Antibody variants against a glutaredoxin domain-containing protein

The surface this antibody Fv covers on its target, a glutaredoxin domain-containing protein, is a group of loops bordered by helix and strand residues. It mixes aromatic side chains, charged groups and exposed backbone.

Target sequence: MSTPVEFYWRPGCGFCMALRAGLERAGLPFTEVNIWEEPGAAERVREVANGNETVPTVFVGPAAMVNPSVDEVLTAVREHAPELL

Starting antibody: VH: QVQLVESGGGVVRPGRSLRLSCAASGFTFSSYGMNWVRQAPGKGLEWVAFIAAGRNYRYYRDSVKGRFTISRDDSKNTLYLQMNSLRTEDTAVYYCARDLYDYYNYSNDDDDEAVWGLGTTVTVSS VL: DIVMTQSPLSLSVTPGEPASISCRSSQSIRHNEDIKDLDWYLQKPGHSPQLLIYLNSNLASGVPDRFSGSGSGTEYTLKISRVEAEDVGVYYCMQILRLPFTFGQGTKLEIK

Here is the predicted structure of the unmutated complex.
């Protein structure tokens, strides 16, 4: 497994920019996945977002969070990837 | 003041090329995604192309894909549209437009200002 | 492509009276429960377009609060509570959920 935190986003998404900045300020390492570029990325989001291509969507190991706060992501990291904290 | 100024329009025959430029000032150009939008005479607005900040992602409407190339030079604060194999249906006023959000600083209310240029006219006719 | 259909295409309003412009999308442009990827623009005569409302309901900088946006799914509405002379021009909705980004055909607002 490469990184346990995956940040799904798209260009022009204001909520995506806000969450990314918050995760960077928290010092959390994460992989960025642009759903308009990576094959299958939009489908993976639809699988957890009731069929919508809702971004930002964050995966932390088995946890999936649609449009989460920084605190929600950090809570999932404490549970599923505490070595990143 | 935040400002965008387009140039490079003109009258050309079908099959020829033009390069449009958009000079930016008053903001951190490298932090924003940029669009080209066109408006044919007497018609509505039509999105043409988008280039992301920092990641060099480029997107086009289908009718210009393969003929037009959007690019940017962050050191010169300039957006470009290379327009090859021009057709009469490409005749329009071309606007450059900045995205609303600073790619690096989402909490700055000054970054919520929408910015469009004044447009540059491209006429493709025989 | 997501087709954006505006109605009416032309609107003549007495100053001080309200106006309403509809925008319908050929498929849902609802990003999620709270986010709608729809912007509204005004193009005044002889000018470039200016943003009025972003993400359906947020006023752009410098836009008076007599403008408002609402709607969800495939149906969206721009309202002007009291039309003023400076409101004349062509109004466009634009979806920004999926490529290609698309505009409505425009609604021309005139003063009666």
């Amino acid at each position: 497994m490469s990184t346990p935190v995956e940040f799904y986003w798209r260009p022009g998404c204001g909520f995506c920019m806000a969450l990314r900045a918050g995760l960077e300020r928290a010092g959390l390492p994460f992989t960025e996945v642009n759903i308009w570029e990576e094959p299958g990325a939009a489908e993976r989001v639809r699988e957890v977002a009731n069929g919508n291509e809702t971004v930002p969507t964050v995966f932390v190991g088995p946890a999936a969070m649609v449009n989460p706060s920084v605190d929600e992501v950090l809570t999932a990291v404490r549970e599923h990837a505490p070595e990143l904290l | 003041q935040v400002q965008l100024v387009e140039s490079g329009g003109g009258v050309v025959r079908p099959g020829r090329s033009l390069r449009l430029s958009c000079a930016a000032s008053g903001f951190t150009f490298s932090s924003y995604g940029m669009n080209w939008v066109r408006q044919a005479p007497g018609k509505g607005l039509e999105w043409v192309a988008f280039i992301a900040a920092g990641r060099n992602y480029r997107y086009y409407r289908d009718s210009v894909k393969g003929r037009f190339t959007i690019s940017r030079d962050d050191s010169k604060n300039t957006l470009y549209l290379q327009m090859n194999s021009l057709r009469t249906e490409d005749t329009a006023v071309y606007y450059c437009a900045r995205d609303l959000y600073d790619y690096y600083n989402y909490s700055n209310d000054d970054d919520d200002e929408a910015v469009w240029g004044l447009g540059t006219t491209v006429t493709v006719s025989s | 492509d997501i087709v954006m259909t505006q109605s009416p295409l032309s609107l003549s309003v007495t100053p001080g009276e309200p106006a309403s412009i509809s925008c319908r999308s050929s498929q849902s442009i609802r990003h999620n429960e709270d986010i709608k990827d729809l912007d509204w623009y005004l193009q005044k005569p002889g000018h470039s377009p200016q943003l009025l409302i972003y993400l359906n309901s947020n006023l752009a900088s410098g836009v008076p609060d007599r403008f408002s946006g609402s709607g969800s799914g495939t149906e969206y509405t721009l309202k002007i509570s009291r039309v003023e002379a400076e409101d004349v021009g062509v109004y466009y909705c634009m979806q920004i959920l999926r490529l290609p980004f698309t505009f409505g055909q425009g609604t021309k607002l005139e003063i009666k």

All structures and binding outcomes here are computed predictions, not measured results. The prefixes H: and L: mark the antibody's heavy and light chains, each numbered sequentially, and unprefixed residues belong to the target. Each variant is built on and compared with the working design, the best one so far.

1. What follows from H:F50N, L:N32D, L:I35L and L:R98K? H:F50 rests on P11, L:N32 grazes T54 and N67, L:I35 meets F15, and L:R98 forms a salt bridge with E53 near the like-charged R46. Result: The variant is expected to be a weaker binder. It has no reliable modelled pose, so contacts cannot explain why.

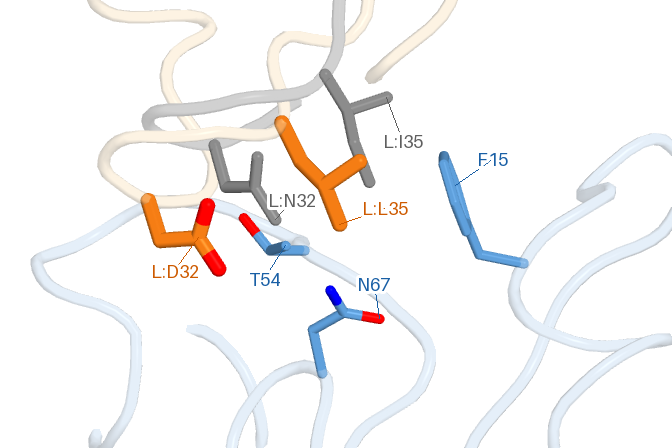
L:I35L and L:N32D near F15, T54 and N67, with old side chains gray, new ones orange and target residues blue. These views use one predicted model apiece and draw its polar contacts as dashes; some don't hold up in repeat predictions, and the text doesn't count them.

2. How do H:R55N, H:Y57L, L:N32S and L:L99W fare? H:R55 pairs with E32 close to R20, H:Y57 lies against N34 and E37, L:N32 skims T54 and N67, and L:L99 touches W36. Result: The set is predicted to be deleterious. Its placement is uncertain, and no single replacement can be blamed.

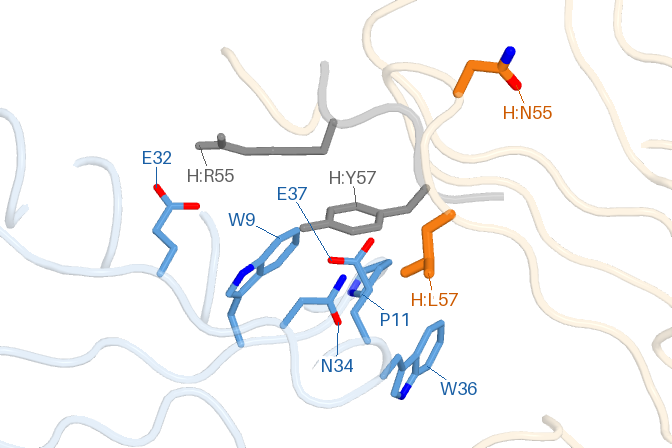
H:Y57L and H:R55N with W9, E32, N34 and E37.

3. What happens with H:Y59R, H:Y101T, H:Y103H and H:Y106L? H:Y59 hydrogen-bonds to N34 and E37, H:Y101 touches G14, H:Y103 meets W9, M17 and R20, and H:Y106 covers M17 and A18. Result: These replacements are predicted to be damaging. Removing so much aromatic surface may be costly, but no dependable pose supports that reading.

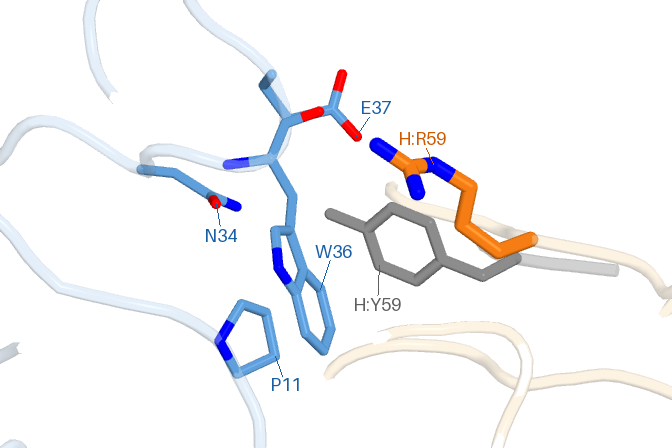
H:Y59R laid onto the working design's pose, beside N34, W36 and E37.

4. What is the effect of L:I96N and L:L99P? The backbone of L:I96 hydrogen-bonds to R10, and L:L99 sits against W36. Result: This is expected to be a far stronger binder and becomes the working design. Both contacts persist, but the pose shifts: H:F50 reaches W36 and H:D102 bonds to the G14 backbone, while some heavy-chain tyrosine contacts lapse. Proline restricts the backbone and may set the light chain's third binding loop in a favorable shape, though the asparagine could also contribute.

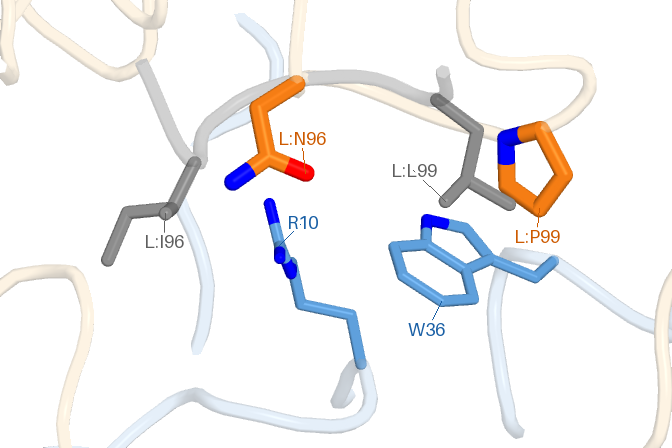
L:I96N and L:L99P beside R10 and W36.

5. How does the design respond to H:Y57L and H:Y104D? H:Y57 now touches W9 and E37, while H:Y104 hydrogen-bonds to R10 and lies against R10, C13 and F15. Result: The pair is predicted to be deleterious. Leucine retains only W9, aspartate makes no lasting contact, and H:D102 lets go of G14. The smaller side chains probably cannot span what the rings cover.

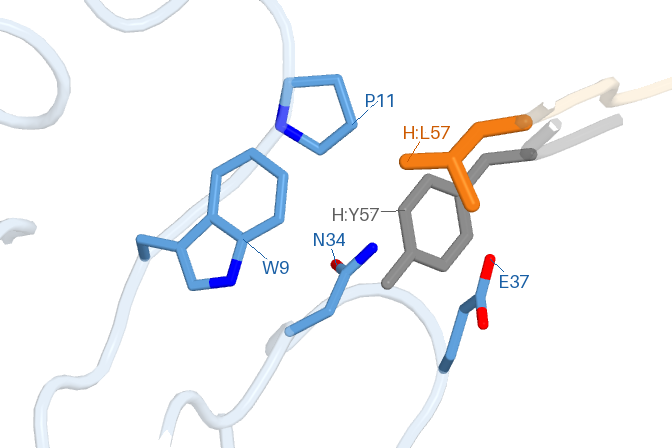
H:Y57L among W9, P11, N34 and E37.

6. What comes of H:Y103H and L:R30Q? H:Y103 shares a backbone hydrogen bond with G12. L:R30 shares one with E53, and also touches and bonds to N52. Result: The pair is predicted to be beneficial and is carried forward. These hydrogen bonds survive, and histidine adds close contact with R10 and G12. That fit, or the removal of a positive charge at L:30, may account for the gain.

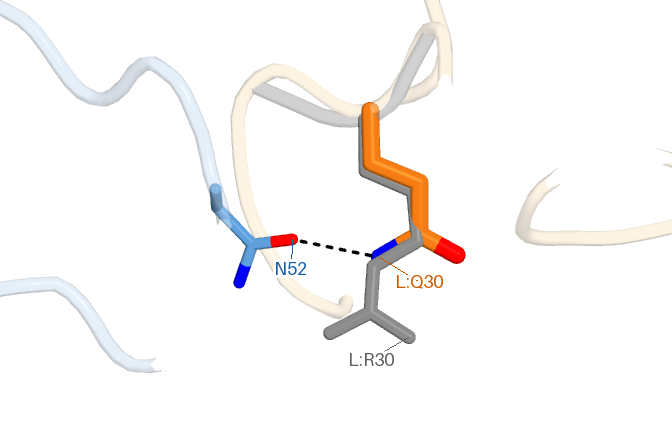
L:R30Q next to N52.

7. Where do H:Y104R and L:L97F lead? H:Y104 engages R10, C13 and F15, while L:L97 touches E53 and bonds through its backbone to R10 and W36. Result: The variant is expected to be a much weaker binder. Arginine finds no stable partner, and the backbone bond from L:97 to R10 disappears. A positive side chain plausibly suits the neighborhood of R10 poorly, although the bulkier phenylalanine may share the blame.

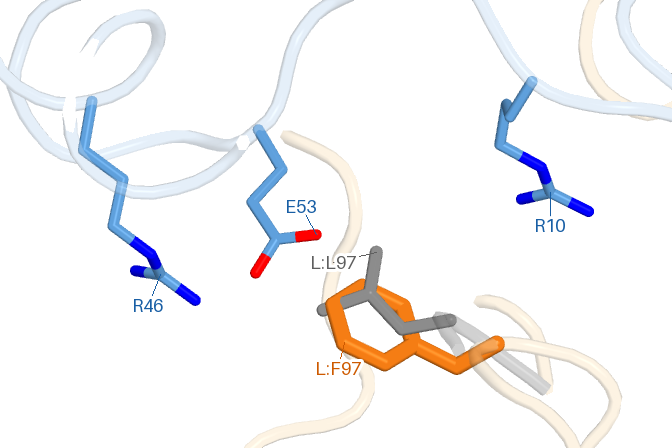
L:L97F with R10, R46 and E53.

8. What do H:F50V, H:D102Q, L:N96E and L:R98Y do together? H:F50 and L:R98 touch W36, L:R98 also pairs with E53, H:D102 bonds to the G14 backbone, and the L:N96 backbone bonds to R10. Result: They are predicted to be severely damaging. No trustworthy pose emerges, though tyrosine cannot preserve a salt bridge with E53.

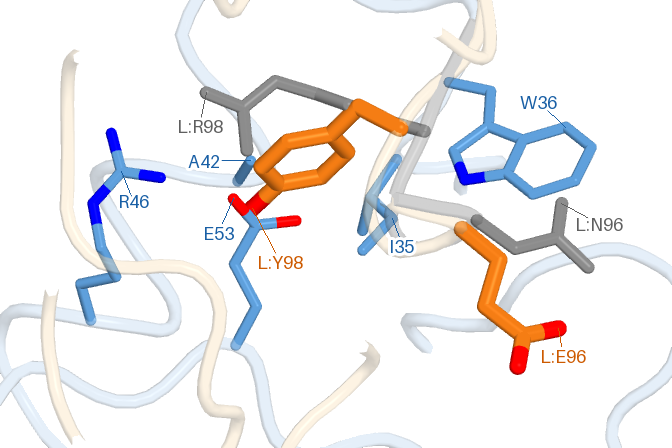
L:R98Y and L:N96E laid onto the working design's pose, near W36, R46 and E53.

9. What about H:Y59R, H:Y101F, H:D102G and L:Q30D? H:Y59 bonds to N34 and E37, H:D102 to G14, and L:Q30 to N52 and E53, while H:Y101 has no regular partner. Result: A far weaker binder is expected. The modelled complex is too uncertain to reveal the cause.

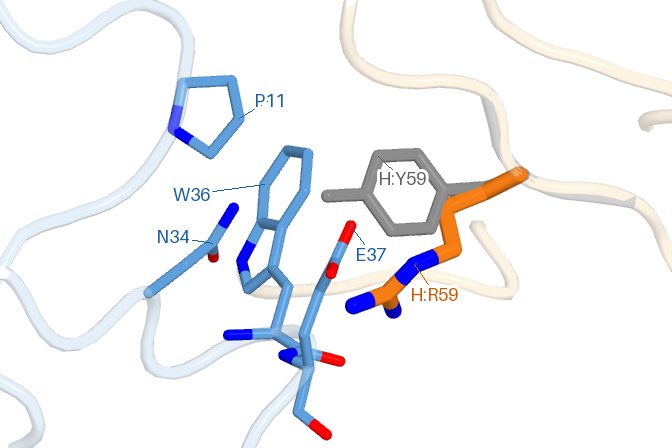
H:Y59R superimposed on the working design's pose, with P11, N34, W36 and E37.

10. How do H:Y59H and L:H31L affect the design? Besides its hydrogen bonds, H:Y59 leans on W36 and E37. L:H31 nestles against T54 and V55, its backbone bonding to T54. Result: The pair is predicted to be strongly deleterious. The antibody cannot be placed reliably, so a need for the original polar rings remains an inference.

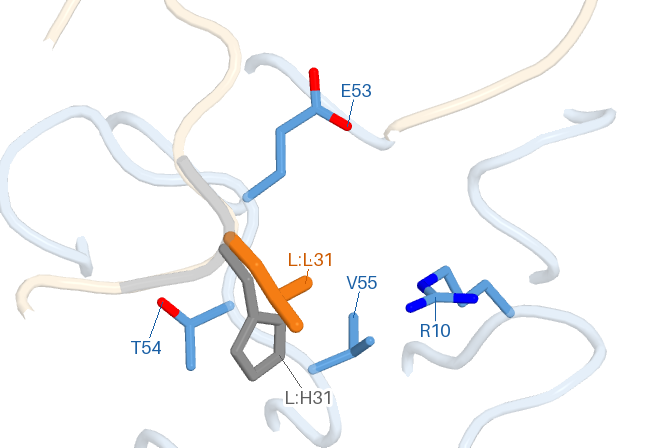
L:H31L beside R10, E53, T54 and V55.

11. What is the outcome of H:F50Y, H:Y101L, H:H103Y and H:Y104E? H:F50 meets W36, H:Y101 lacks a stable contact, H:H103 touches R10 and G12, and H:Y104 engages R10, C13 and F15. Result: The combination is predicted to be damaging. H:Y103 bonds to R10 and H:E104 touches G14 and F15, but R10 loses its salt bridge with L:D37 and its bonds to the L:N96 and L:L97 backbones. Those losses may outweigh the new contacts.

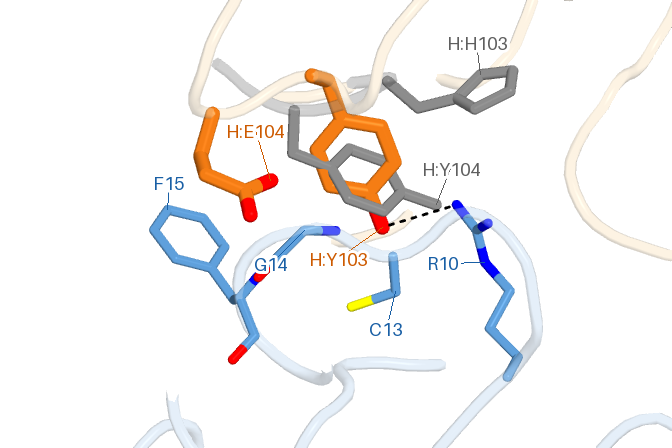
H:Y104E and H:H103Y near R10, G14 and F15, with the old binder laid onto the new pose.

12. What changes with H:F50W and H:N105M? H:F50 touches W36, and H:N105 touches F15. Result: The pair is predicted to be neutral, and the working design stands. Tryptophan spans P11 and W36, whereas methionine leaves F15 and H:H103 loses contact with R10. Gains and losses appear to cancel.

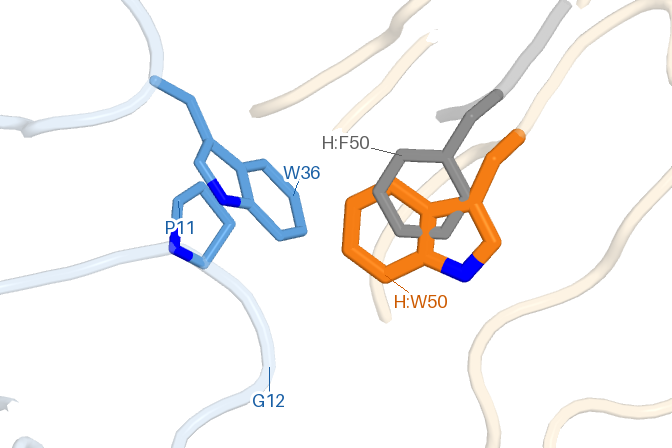
H:F50W with P11, G12 and W36.

13. How do H:H103Y, H:N108L, L:N32M and L:K36S turn out? H:H103 contacts R10 and G12, L:N32 brushes N52 and T54, and the other two have no consistent partner. Result: The set is predicted to be advantageous and enters the working design. In a shifted pose, H:Y103 lies against W9, M17 and R20 and hydrogen-bonds to R20. H:L108 covers F15 and A18, L:M32 reaches F15, T54 and N67, and L:S36 stays free. Nonpolar enclosure of F15 is a plausible benefit. H:H103Y also occurs in variant 11, so its value may depend on its neighbors.

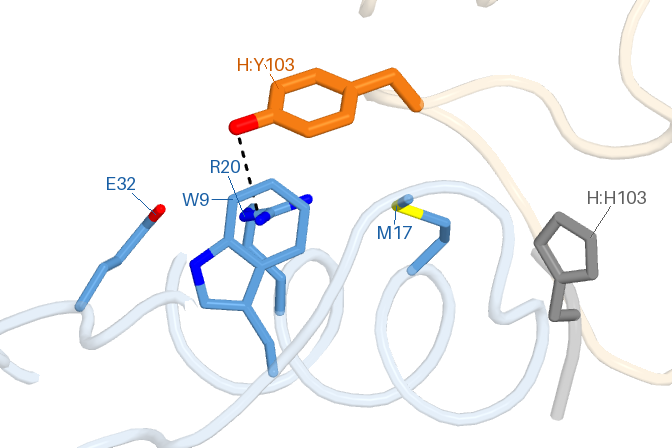
H:H103Y near W9, M17 and R20, with the old binder laid onto the new pose.

14. What follows from H:Y106F and L:P99L? H:Y106 covers G14, M17 and A18, and L:P99 meets W36. Result: This is expected to be a weaker binder. Both positions keep their partners, but H:Y101 loses G12 and C13, and the H:Y103 backbone releases R20. The effect seems indirect, perhaps arising from a looser loop or the missing hydroxyl.

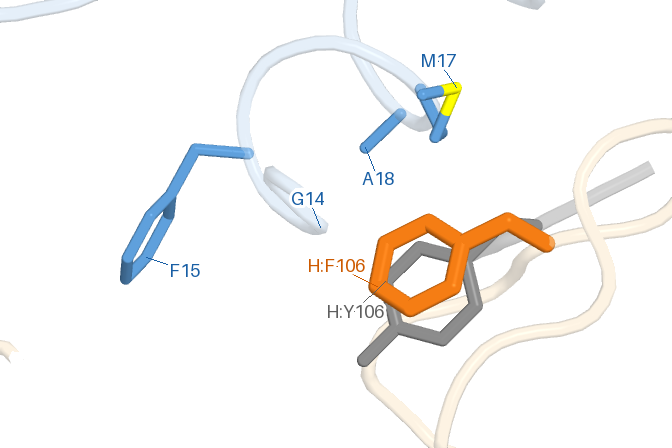
H:Y106F beside G14, F15, M17 and A18.

15. How do H:D99H and H:Y106I fare? H:D99 only grazes G12, while H:Y106 rests on G14, M17 and A18. Result: The replacements are predicted to be deleterious. Histidine remains marginal, isoleucine holds no lasting contact, and neighboring tyrosines rearrange. A short, branched side chain probably cannot cover the helix as an aromatic ring does.

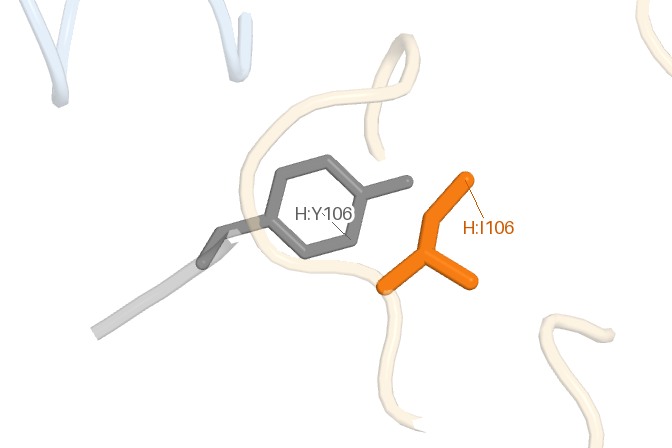
H:Y106I with the old binder laid onto the new pose and no target residue near enough to draw.

16. What happens with H:Y101Q and L:P99F? H:Y101 now lies along G12, C13 and G14, and L:P99 touches W36. Result: The pair is predicted to be highly damaging. Phenylalanine still meets W36, but glutamine disengages, H:Y103 loses W9 and H:L108 loses F15. Giving up both a flat ring against the target's loop and proline's rigidity may unsettle the wider interface.

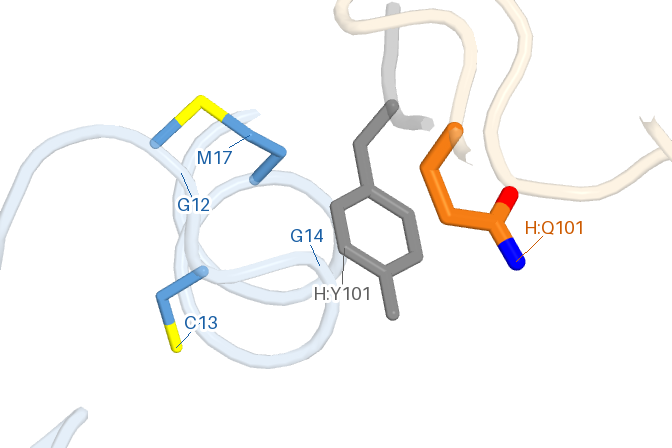
H:Y101Q with G12, C13, G14 and M17.

17. What is the effect of H:R55K and H:D102R? H:R55 has no persistent contact in this pose, and H:D102 just brushes M17. Result: A weaker binder is expected. Lysine gains a salt bridge with E32, and the arginine's backbone bonds to G12 and G14, but its charge sits near R10. Repulsion, along with contacts lost by H:Y101 and H:Y103, may outweigh those gains.

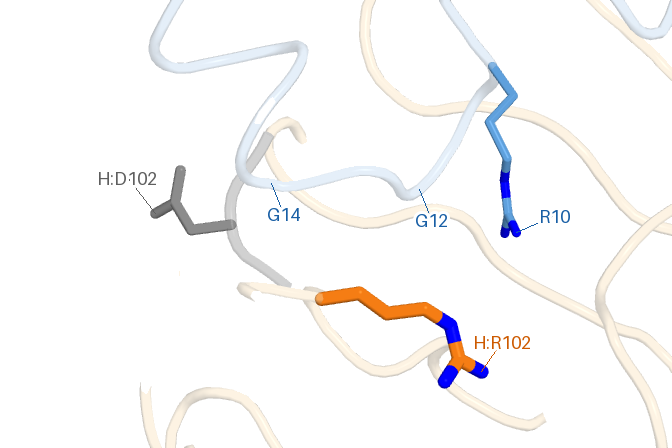
H:D102R near R10, G12 and G14, with the old binder laid onto the new pose.

18. Where do H:Y103D and L:L55V lead? H:Y103 engages W9, M17 and R20, and L:L55 touches F15. Result: The pair is predicted to be deleterious. Aspartate forms a salt bridge with R10, valine falls short of F15, and H:Y101 leaves G12, C13 and G14. The new charge pair apparently does not repay the lost packing.

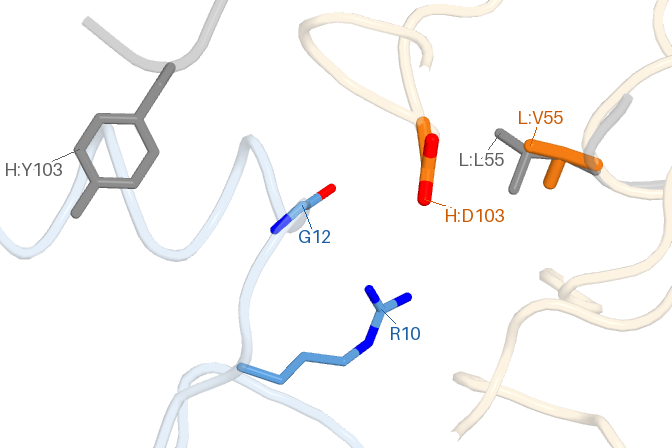
H:Y103D and L:L55V with R10 and G12, the old binder laid onto the new pose.

The best design overall is variant 13, which is expected to be a far stronger binder than the start. It carries H:N108L, L:R30Q, L:N32M, L:K36S, L:I96N and L:L99P, with H:103 back at its original tyrosine.

Final antibody: VH: QVQLVESGGGVVRPGRSLRLSCAASGFTFSSYGMNWVRQAPGKGLEWVAFIAAGRNYRYYRDSVKGRFTISRDDSKNTLYLQMNSLRTEDTAVYYCARDLYDYYNYSLDDDDEAVWGLGTTVTVSS VL: DIVMTQSPLSLSVTPGEPASISCRSSQSIQHMEDISDLDWYLQKPGHSPQLLIYLNSNLASGVPDRFSGSGSGTEYTLKISRVEAEDVGVYYCMQNLRPPFTFGQGTKLEIK

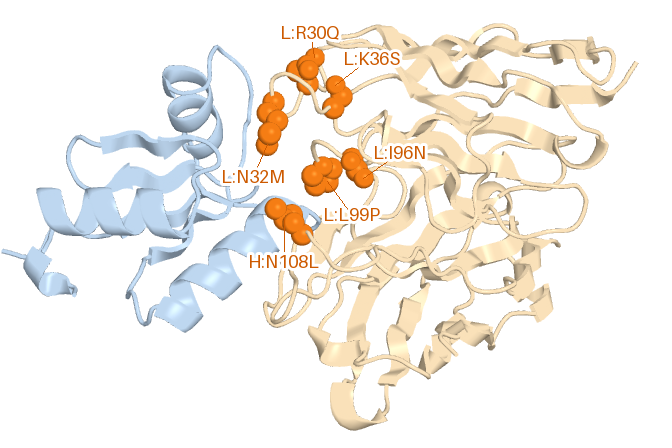
The whole final complex, with the target pale blue, the binder pale orange and side chains that differ from the start as orange spheres.

What does this target want from a binder? Because every variant combines replacements, preferences at single positions are inferences. The predictions favor aromatic rings at H:101, H:103 and H:106, spread over W9, the loop around G12 and the adjoining helix. They also favor nonpolar side chains around F15, supplied by H:L108, L:M32, L:I35 and L:L55. At W36, proline is the preferred residue at L:99, alongside L:R98 and L:F101.

The favored polar contacts are hydrogen bonds from H:Y59 to N34 and E37, with H:Y57 packed nearby, and from L:H31 to R10, T54 and V55. Salt bridges join L:D37 to R10 and L:R98 to E53.

The predictions generally disfavor trading interface tyrosines for aliphatic or charged residues, including charged ones at H:104, and placing arginine near R10. An added salt bridge is not favored when it comes at the expense of aromatic packing.